Side-chain edits in a nanobody directed at a SUI1 domain-containing protein

The target was a SUI1 domain-containing protein from Oxymonadida, possibly a single domain of the full protein. Its site combined helices and loops, with hydrophobic residues, charged side chains and accessible backbone. Nothing was tested experimentally; all structures and effects on binding were computed.

Target sequence: MSTNIPGITQVDPFKSEIEETAAGADGLIHLRVQNRVGKKKVTTITGFNDMVNFDAVLKRLQKDFNCGGSIVDDKEFGRVLRVNGDFRDQLKKFLVDNGMVHENQIKIHVG

Starting nanobody: QVQLVESGGGLVQPGRSLRLSCAASGYIKSDYQMAWYRQAPGKQRELVASIVPDLMIQYADSVKGRFTISRDNGKNTVYLQMNSLKPEDTAVYYCNVYGSSYWGQGTQVTVSS

A model of the two together, with the target as the first chain:
Amino acid sequence: MSTNIPGITQVDPFKSEIEETAAGADGLIHLRVQNRVGKKKVTTITGFNDMVNFDAVLKRLQKDFNCGGSIVDDKEFGRVLRVNGDFRDQLKKFLVDNGMVHENQIKIHVG
Amino acid sequence: QVQLVESGGGLVQPGRSLRLSCAASGYIKSDYQMAWYRQAPGKQRELVASIVPDLMIQYADSVKGRFTISRDNGKNTVYLQMNSLKPEDTAVYYCNVYGSSYWGQGTQVTVSS
Repeated sequence: MSTNIPGITQVDPFKSEIEETAAGADGLIHLRVQNRVGKKKVTTITGFNDMVNFDAVLKRLQKDFNCGGSIVDDKEFGRVLRVNGDFRDQLKKFLVDNGMVHENQIKIHVG
Repeated sequence: QVQLVESGGGLVQPGRSLRLSCAASGYIKSDYQMAWYRQAPGKQRELVASIVPDLMIQYADSVKGRFTISRDNGKNTVYLQMNSLKPEDTAVYYCNVYGSSYWGQGTQVTVSS
């Protein structure tokens, strides 16, 4: 009985011809961390276009990262996803691994 | 390289419906982006719809409200339900998946009165 997972190695992220992404008008997704009271951290995601299901993304992030979070409307940045904790690197991986965002569209801000 | 096979095209009258299927030759992770494109004679290949399951769905303006992209949960198949077909929808329809440069033969959709 074979234990191998078939077929997965036939796709190469660097060869993708799908150009459509979640990035909005400026073409960038911004990942920022803010310090909060008690040494707590919050990671924010800005720059998504309106084709993204914000509630579904938040639910998946809360499950995958085992964290809390929220969606807020900001006068400057529009609809903002927030997750409790510093998840900048994990968020980059989450968005890139399925082709939702190209790696060169992500800007990680260092505090 | 993953091979993709499109099916379900045909000749239909305006206002009718078709459902296209795209099957992959191997395993594709369930949340990978998949998309439908179309190409009419003498025109460039253009996006029709794309999906990252549950997280993002995008449609070309010309098909919004008429076409629906979907993907079987955890399966290698993506669908395009095409309602209220118009002559300008006539094209060869192709699917693709994140991480692939493969283009199959496509499936012809012809909408003619």

Numbering is sequential along each chain, not by an antibody scheme, and residues are the binder's unless marked as the target's. Initially, CDR2 covered a hydrophobic patch around target M51, V57 and M100, CDR1 met target R60 and N98, and CDR3 lay along target D12 to S16. Each variant was made from, and compared with, the best design so far, called the incumbent.

V52P altered a CDR2 valine that rested against target M100. The modelled interface deteriorated sharply, and no reliable binding pose emerged. Proline restricts the backbone and removes its amide hydrogen, which may have distorted CDR2.

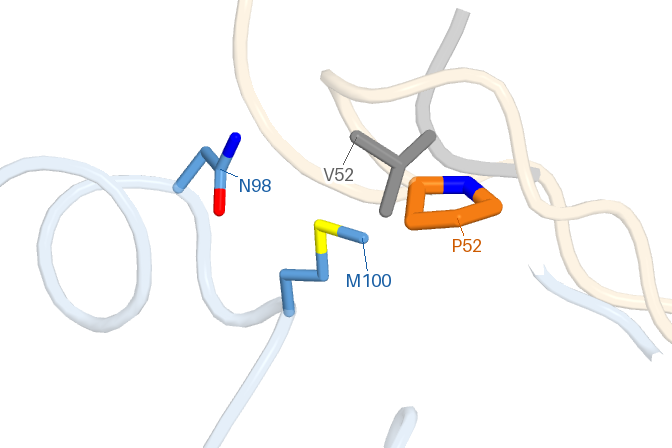
V52P, with the old side chain in gray, the new one in orange, and target N98 and M100 in blue. Dashes in these pictures mark polar contacts in a single prediction; a bond that most other predictions lack is treated as absent in the text.

Y32R replaced a CDR1 tyrosine lying against target V11 and N98. Predicted affinity rose, and the variant became the incumbent. The arginine still touched target V11 and added a hydrogen bond to the backbone of target D97, a plausible benefit of a long, flexible donor.

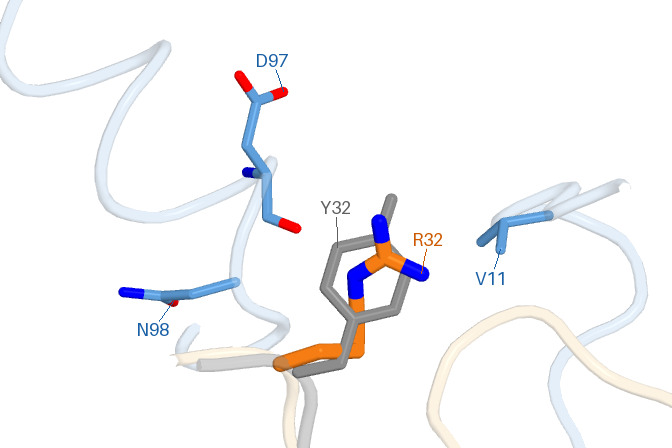
Y32R with target V11, D97 and N98.

In CDR3, S100Y changed a serine that shared a backbone hydrogen bond with target E17. The edit was predicted to weaken binding. The tyrosine only grazed target K15, and neighboring backbone bonds to target D12 and K15 disappeared, suggesting that the ring disturbed the alignment of the two chains.

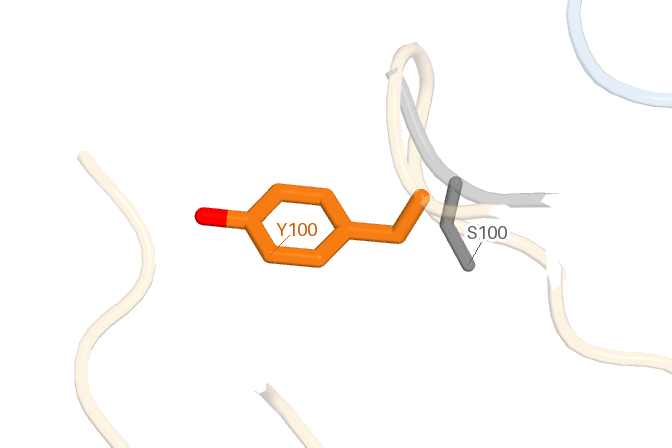
S100Y, with no target residue near enough to draw.

G99Y put a ring on the adjacent glycine, whose backbone bonded to target D12 and S16. Predicted affinity fell steeply, and the nanobody could not be placed with confidence. This arrangement of CDR3 probably left little room for a side chain.

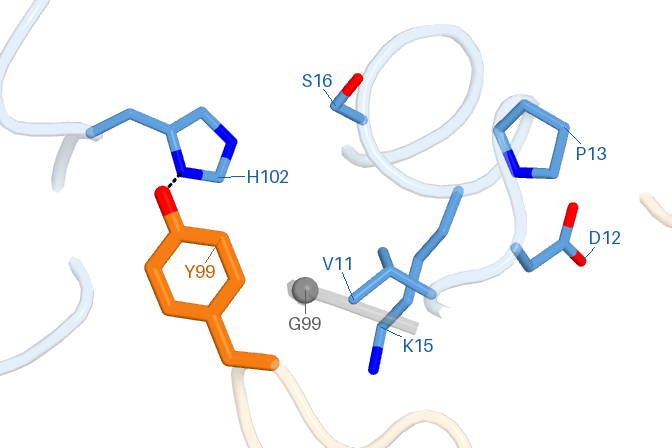
G99Y amid target D12, P13, K15, S16 and H102.

A35G+V52S+V97I+Y98L spanned all three CDRs. A35 had touched target I18, V52 target N98 and M100, and Y98 target P13, S16 and G99, while V97 skimmed target S16 and I18. The combination was predicted to be very harmful and gave no dependable pose. Three smaller side chains may have cost packing, but no single edit could be blamed.

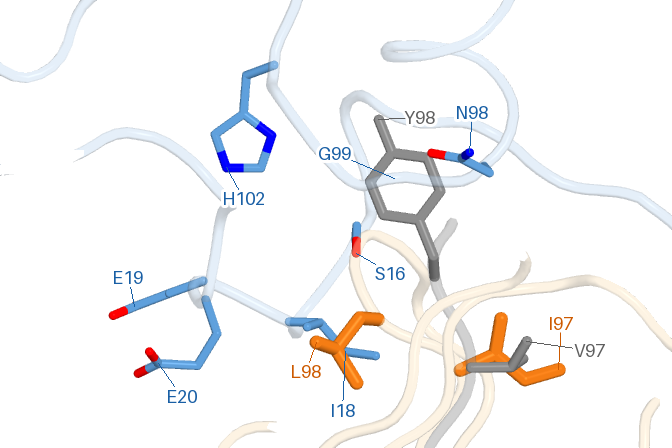
Y98L and V97I overlaid on the earlier pose, near target S16, I18, N98 and G99.

P53E replaced a CDR2 proline in marginal contact with target R60. The modelled interface improved, and the edit joined Y32R in the incumbent. The glutamate formed a salt bridge with target R60, which apparently outweighed both the approach of the positive K29 to that arginine and the loss of L55 contact with target F94.

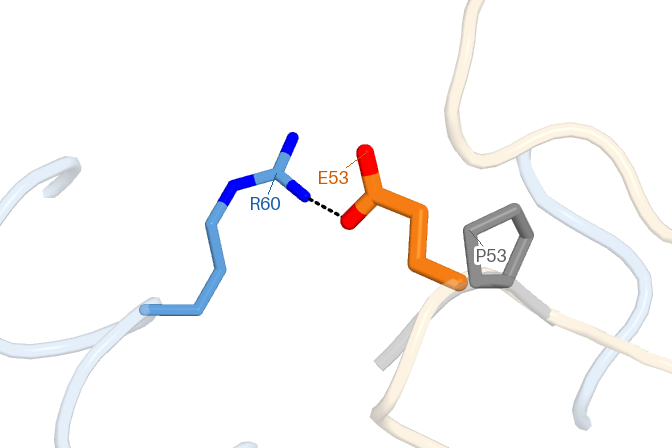
P53E beside target R60.

D31N+Q58N+S100T+S101D changed four polar residues. D31 had formed a salt bridge with target R60, Q58 and S100 had bonded to the backbone of target T21 and E17 respectively, and S101 had touched target K15. Predicted affinity dropped substantially. In a shifted pose, N31 bonded to the backbone of target D97 in place of R32, and the salt bridge and the bonds to target T21 and E17 were gone. These losses may have acted together.

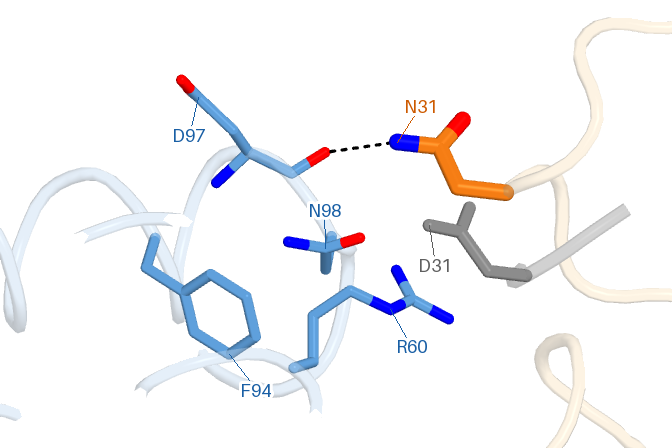
D31N with target R60, F94, D97 and N98.

Q33R lengthened a CDR1 residue that touched target I18 and bonded to the backbone of target E20, N98 and G99. Predicted affinity was essentially unchanged, and the incumbent stayed. The arginine gained a salt bridge with target E20, but the pose moved and contacts with target P13, I18 and T21 were lost, perhaps cancelling the gain.

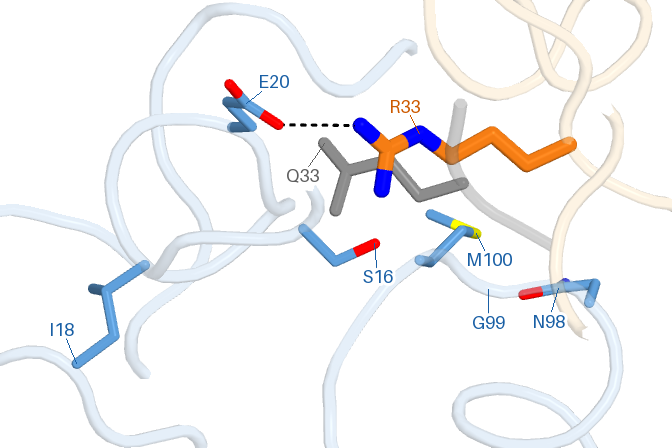
Q33R with target I18, E20, N98 and G99.

D31N+Q33R+Y98W+S101D altered the aspartate paired with target R60, the glutamine on target I18, the tyrosine against target P13, S16 and G99, and the serine at target K15. The modelled interface deteriorated. W98 reached target V96, V101 and H102 as the nanobody moved, but the salt bridge at position 31 and the bond from framework Y37 to target E20 vanished, possibly at greater cost.

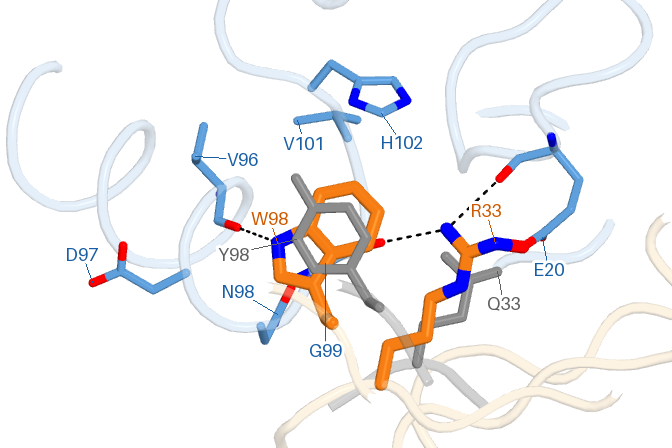
Y98W and Q33R with target E20, V96, G99, V101 and H102.

Q58I exchanged a CDR2 glutamine that contacted target M51 and bonded to the backbone of target T21. It was predicted to be harmless but no better, and was not kept. Isoleucine lay against target E20 and M51, so packing seemed to compensate for the hydrogen bond.

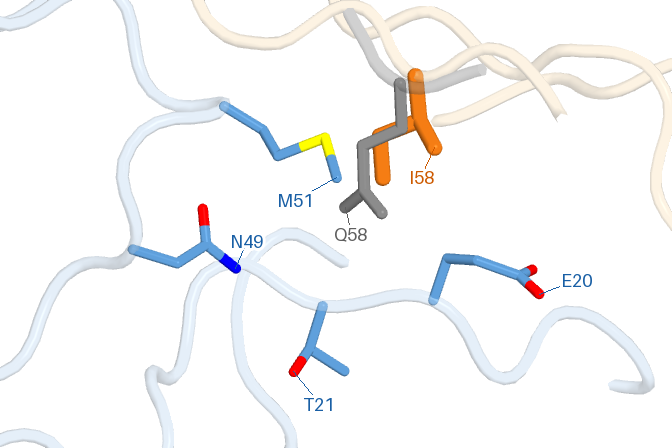
Q58I with target E20, T21, N49 and M51.

G99W replaced the CDR3 glycine, whose backbone bonded to target S16 in the incumbent. It was predicted to weaken binding greatly, leaving no trustworthy pose. As with tyrosine, the ring probably did not fit the existing placement of CDR3.

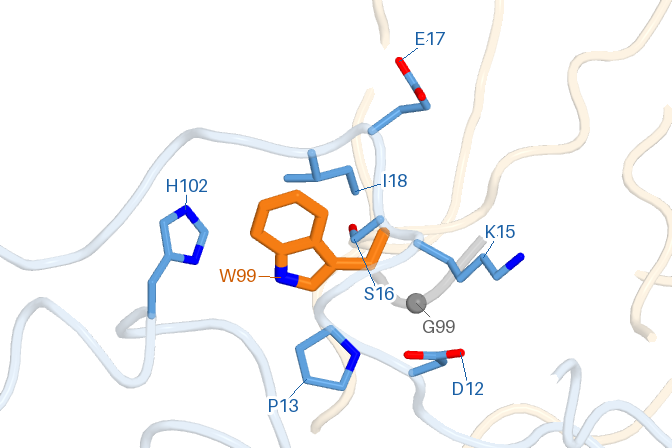
G99W overlaid on the earlier pose, near target D12, P13, S16 and H102.

R32A shortened the arginine bonded to the backbone of target D97. A large fall in predicted affinity followed. Alanine made no consistent contact, and Q58 lost its bond to target T21, suggesting that the arginine helped to hold this particular pose.

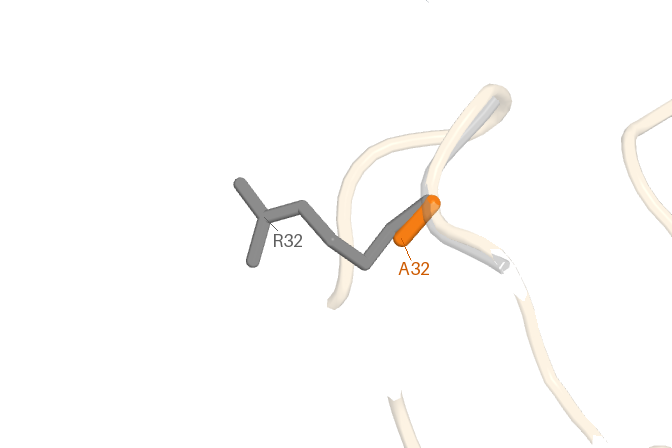
R32A, with no target residue within drawing range.

K29E+R32Q+L55V+Y98L changed the lysine near target R60, the arginine bonded to target D97, the leucine on target A56, V57 and M100, and the tyrosine on target P13, S16 and G99. The modelled interface deteriorated severely, and its geometry became uncertain. Any relief of charge repulsion was presumably outweighed by shortening three contacting side chains.

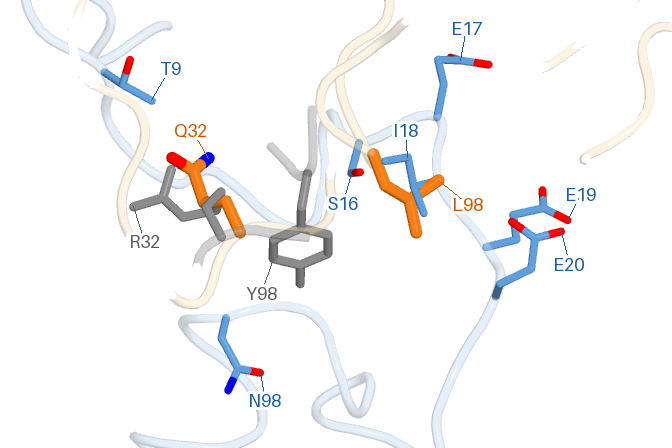
Y98L and R32Q overlaid on the earlier pose, near target T9, S16, I18 and N98.

D31L+Q33R+S100T+S101D edited partners of target R60, I18, E17 and K15, respectively. The set was predicted to be strongly harmful. In an altered pose, L31 touched target R60 but could not pair with its charge, neither T100 nor D101 held a lasting contact, and Y37 lost its bond to target E20. Any of these losses could have contributed.

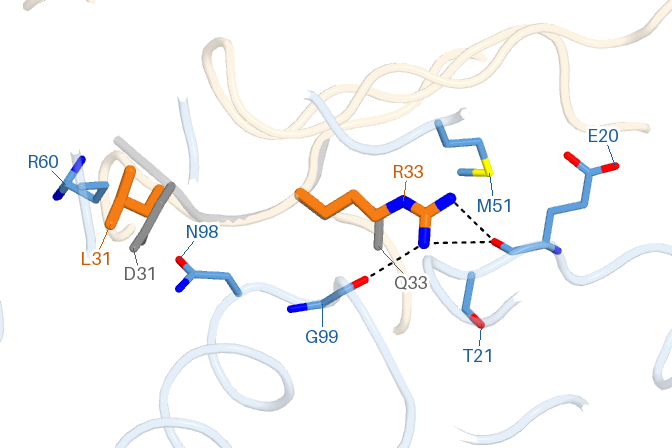
Q33R and D31L with target E20, R60, N98 and G99.

S100T alone added a methyl group to the serine whose backbone paired with target E17. Predicted affinity fell markedly. Threonine only brushed target S16, the pose shifted, and hydrogen bonds from R32, Q33 and Y37 were lost. Branching near the backbone may have disfavored the loop's conformation, and could also have burdened the two earlier combinations containing this edit.

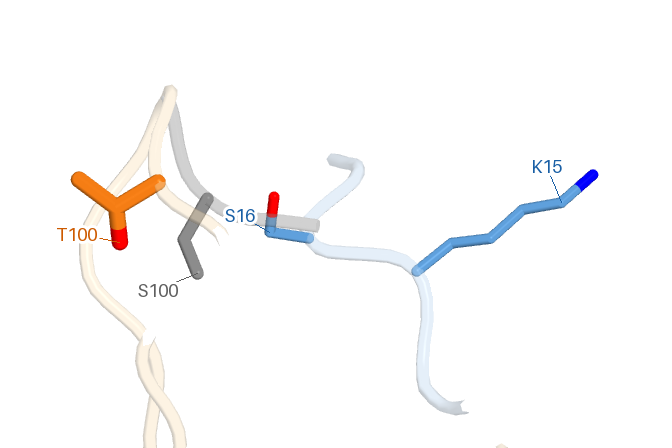
S100T beside target K15 and S16.

V52Y enlarged the CDR2 valine nestled against target N98 and M100. This was predicted to weaken binding considerably, and no pose was well defined. The ring was probably too large for a space suited to valine.

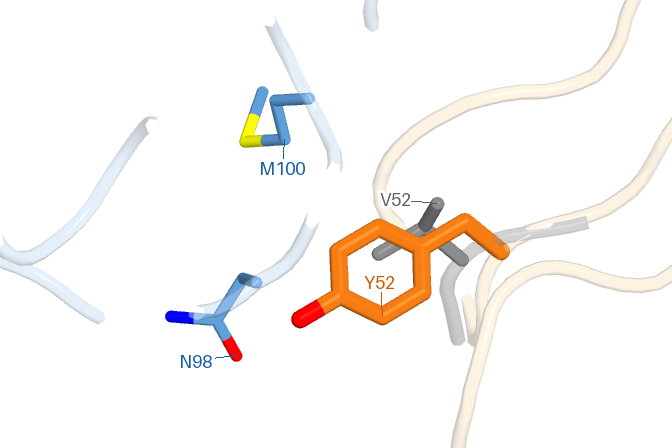
V52Y with target N98 and M100.

R32S+Q33R+Q58I+G99W changed residues that had hydrogen-bonded to target D97, E20, T21 and S16, respectively. Predicted affinity rose, and all four edits entered the incumbent. The pose shifted, with W99 now against target E20, T21, G99 and H102. R33 formed a salt bridge with target E20, I58 lay on target E20, T21 and M51, and S32 scarcely reached target N98. Alone, G99W had been predicted to be very harmful and Q33R and Q58I neutral, so the edits seemed to depend on one another. The new pose may have made room for tryptophan and removed the need for R32.

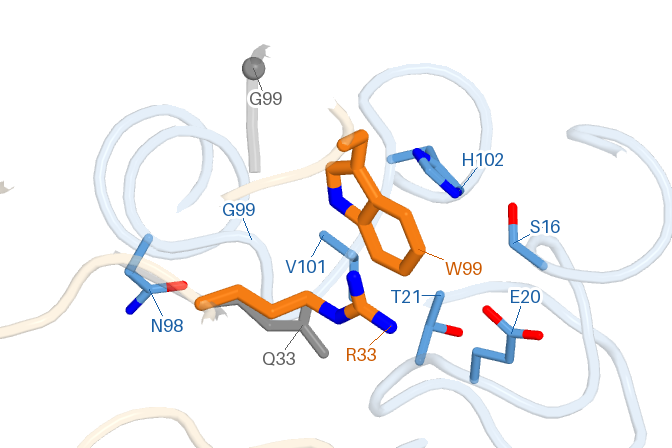
G99W and Q33R with target E20, T21, N98, G99 and H102.

This variant was the best overall, with a confidently modelled interface and a predicted affinity far above that of the start. Its net edits were Y32S+Q33R+P53E+Q58I+G99W.

Final nanobody: QVQLVESGGGLVQPGRSLRLSCAASGYIKSDSRMAWYRQAPGKQRELVASIVEDLMIIYADSVKGRFTISRDNGKNTVYLQMNSLKPEDTAVYYCNVYWSSYWGQGTQVTVSS

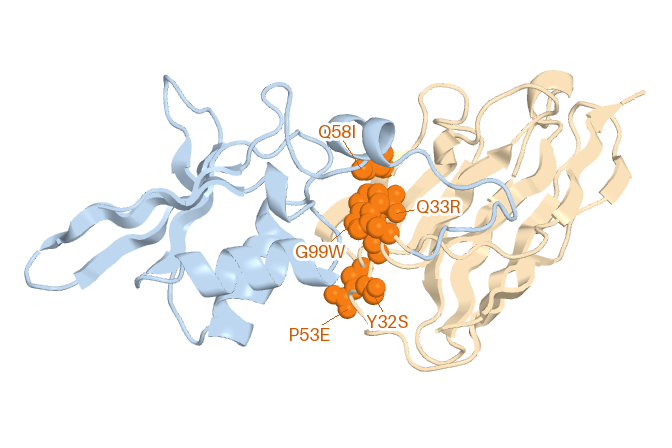
The final complex, with the target in pale blue, the nanobody in pale orange and side chains that differ from the start as orange spheres.

The predictions favored a binder with acidic side chains at positions 31 and 53, both paired with target R60, although only the benefit at 53 was isolated. They favored a compact valine at 52 against target M100, with L55 and M56 covering the surrounding hydrophobic patch and either glutamine or isoleucine at 58. Around target E20, the best design combined a positive R33, a hydrogen bond from Y37 and an aromatic W99, while Y98 bonded to the backbone of target V96; every combination that replaced Y98 lowered predicted affinity.

The predictions disfavored proline or tyrosine at 52 and threonine or tyrosine at 100. They also disfavored trimming R32 or adding a large ring at 99 in isolation: a small residue at 32 and tryptophan at 99 were favored only together, alongside R33 and I58.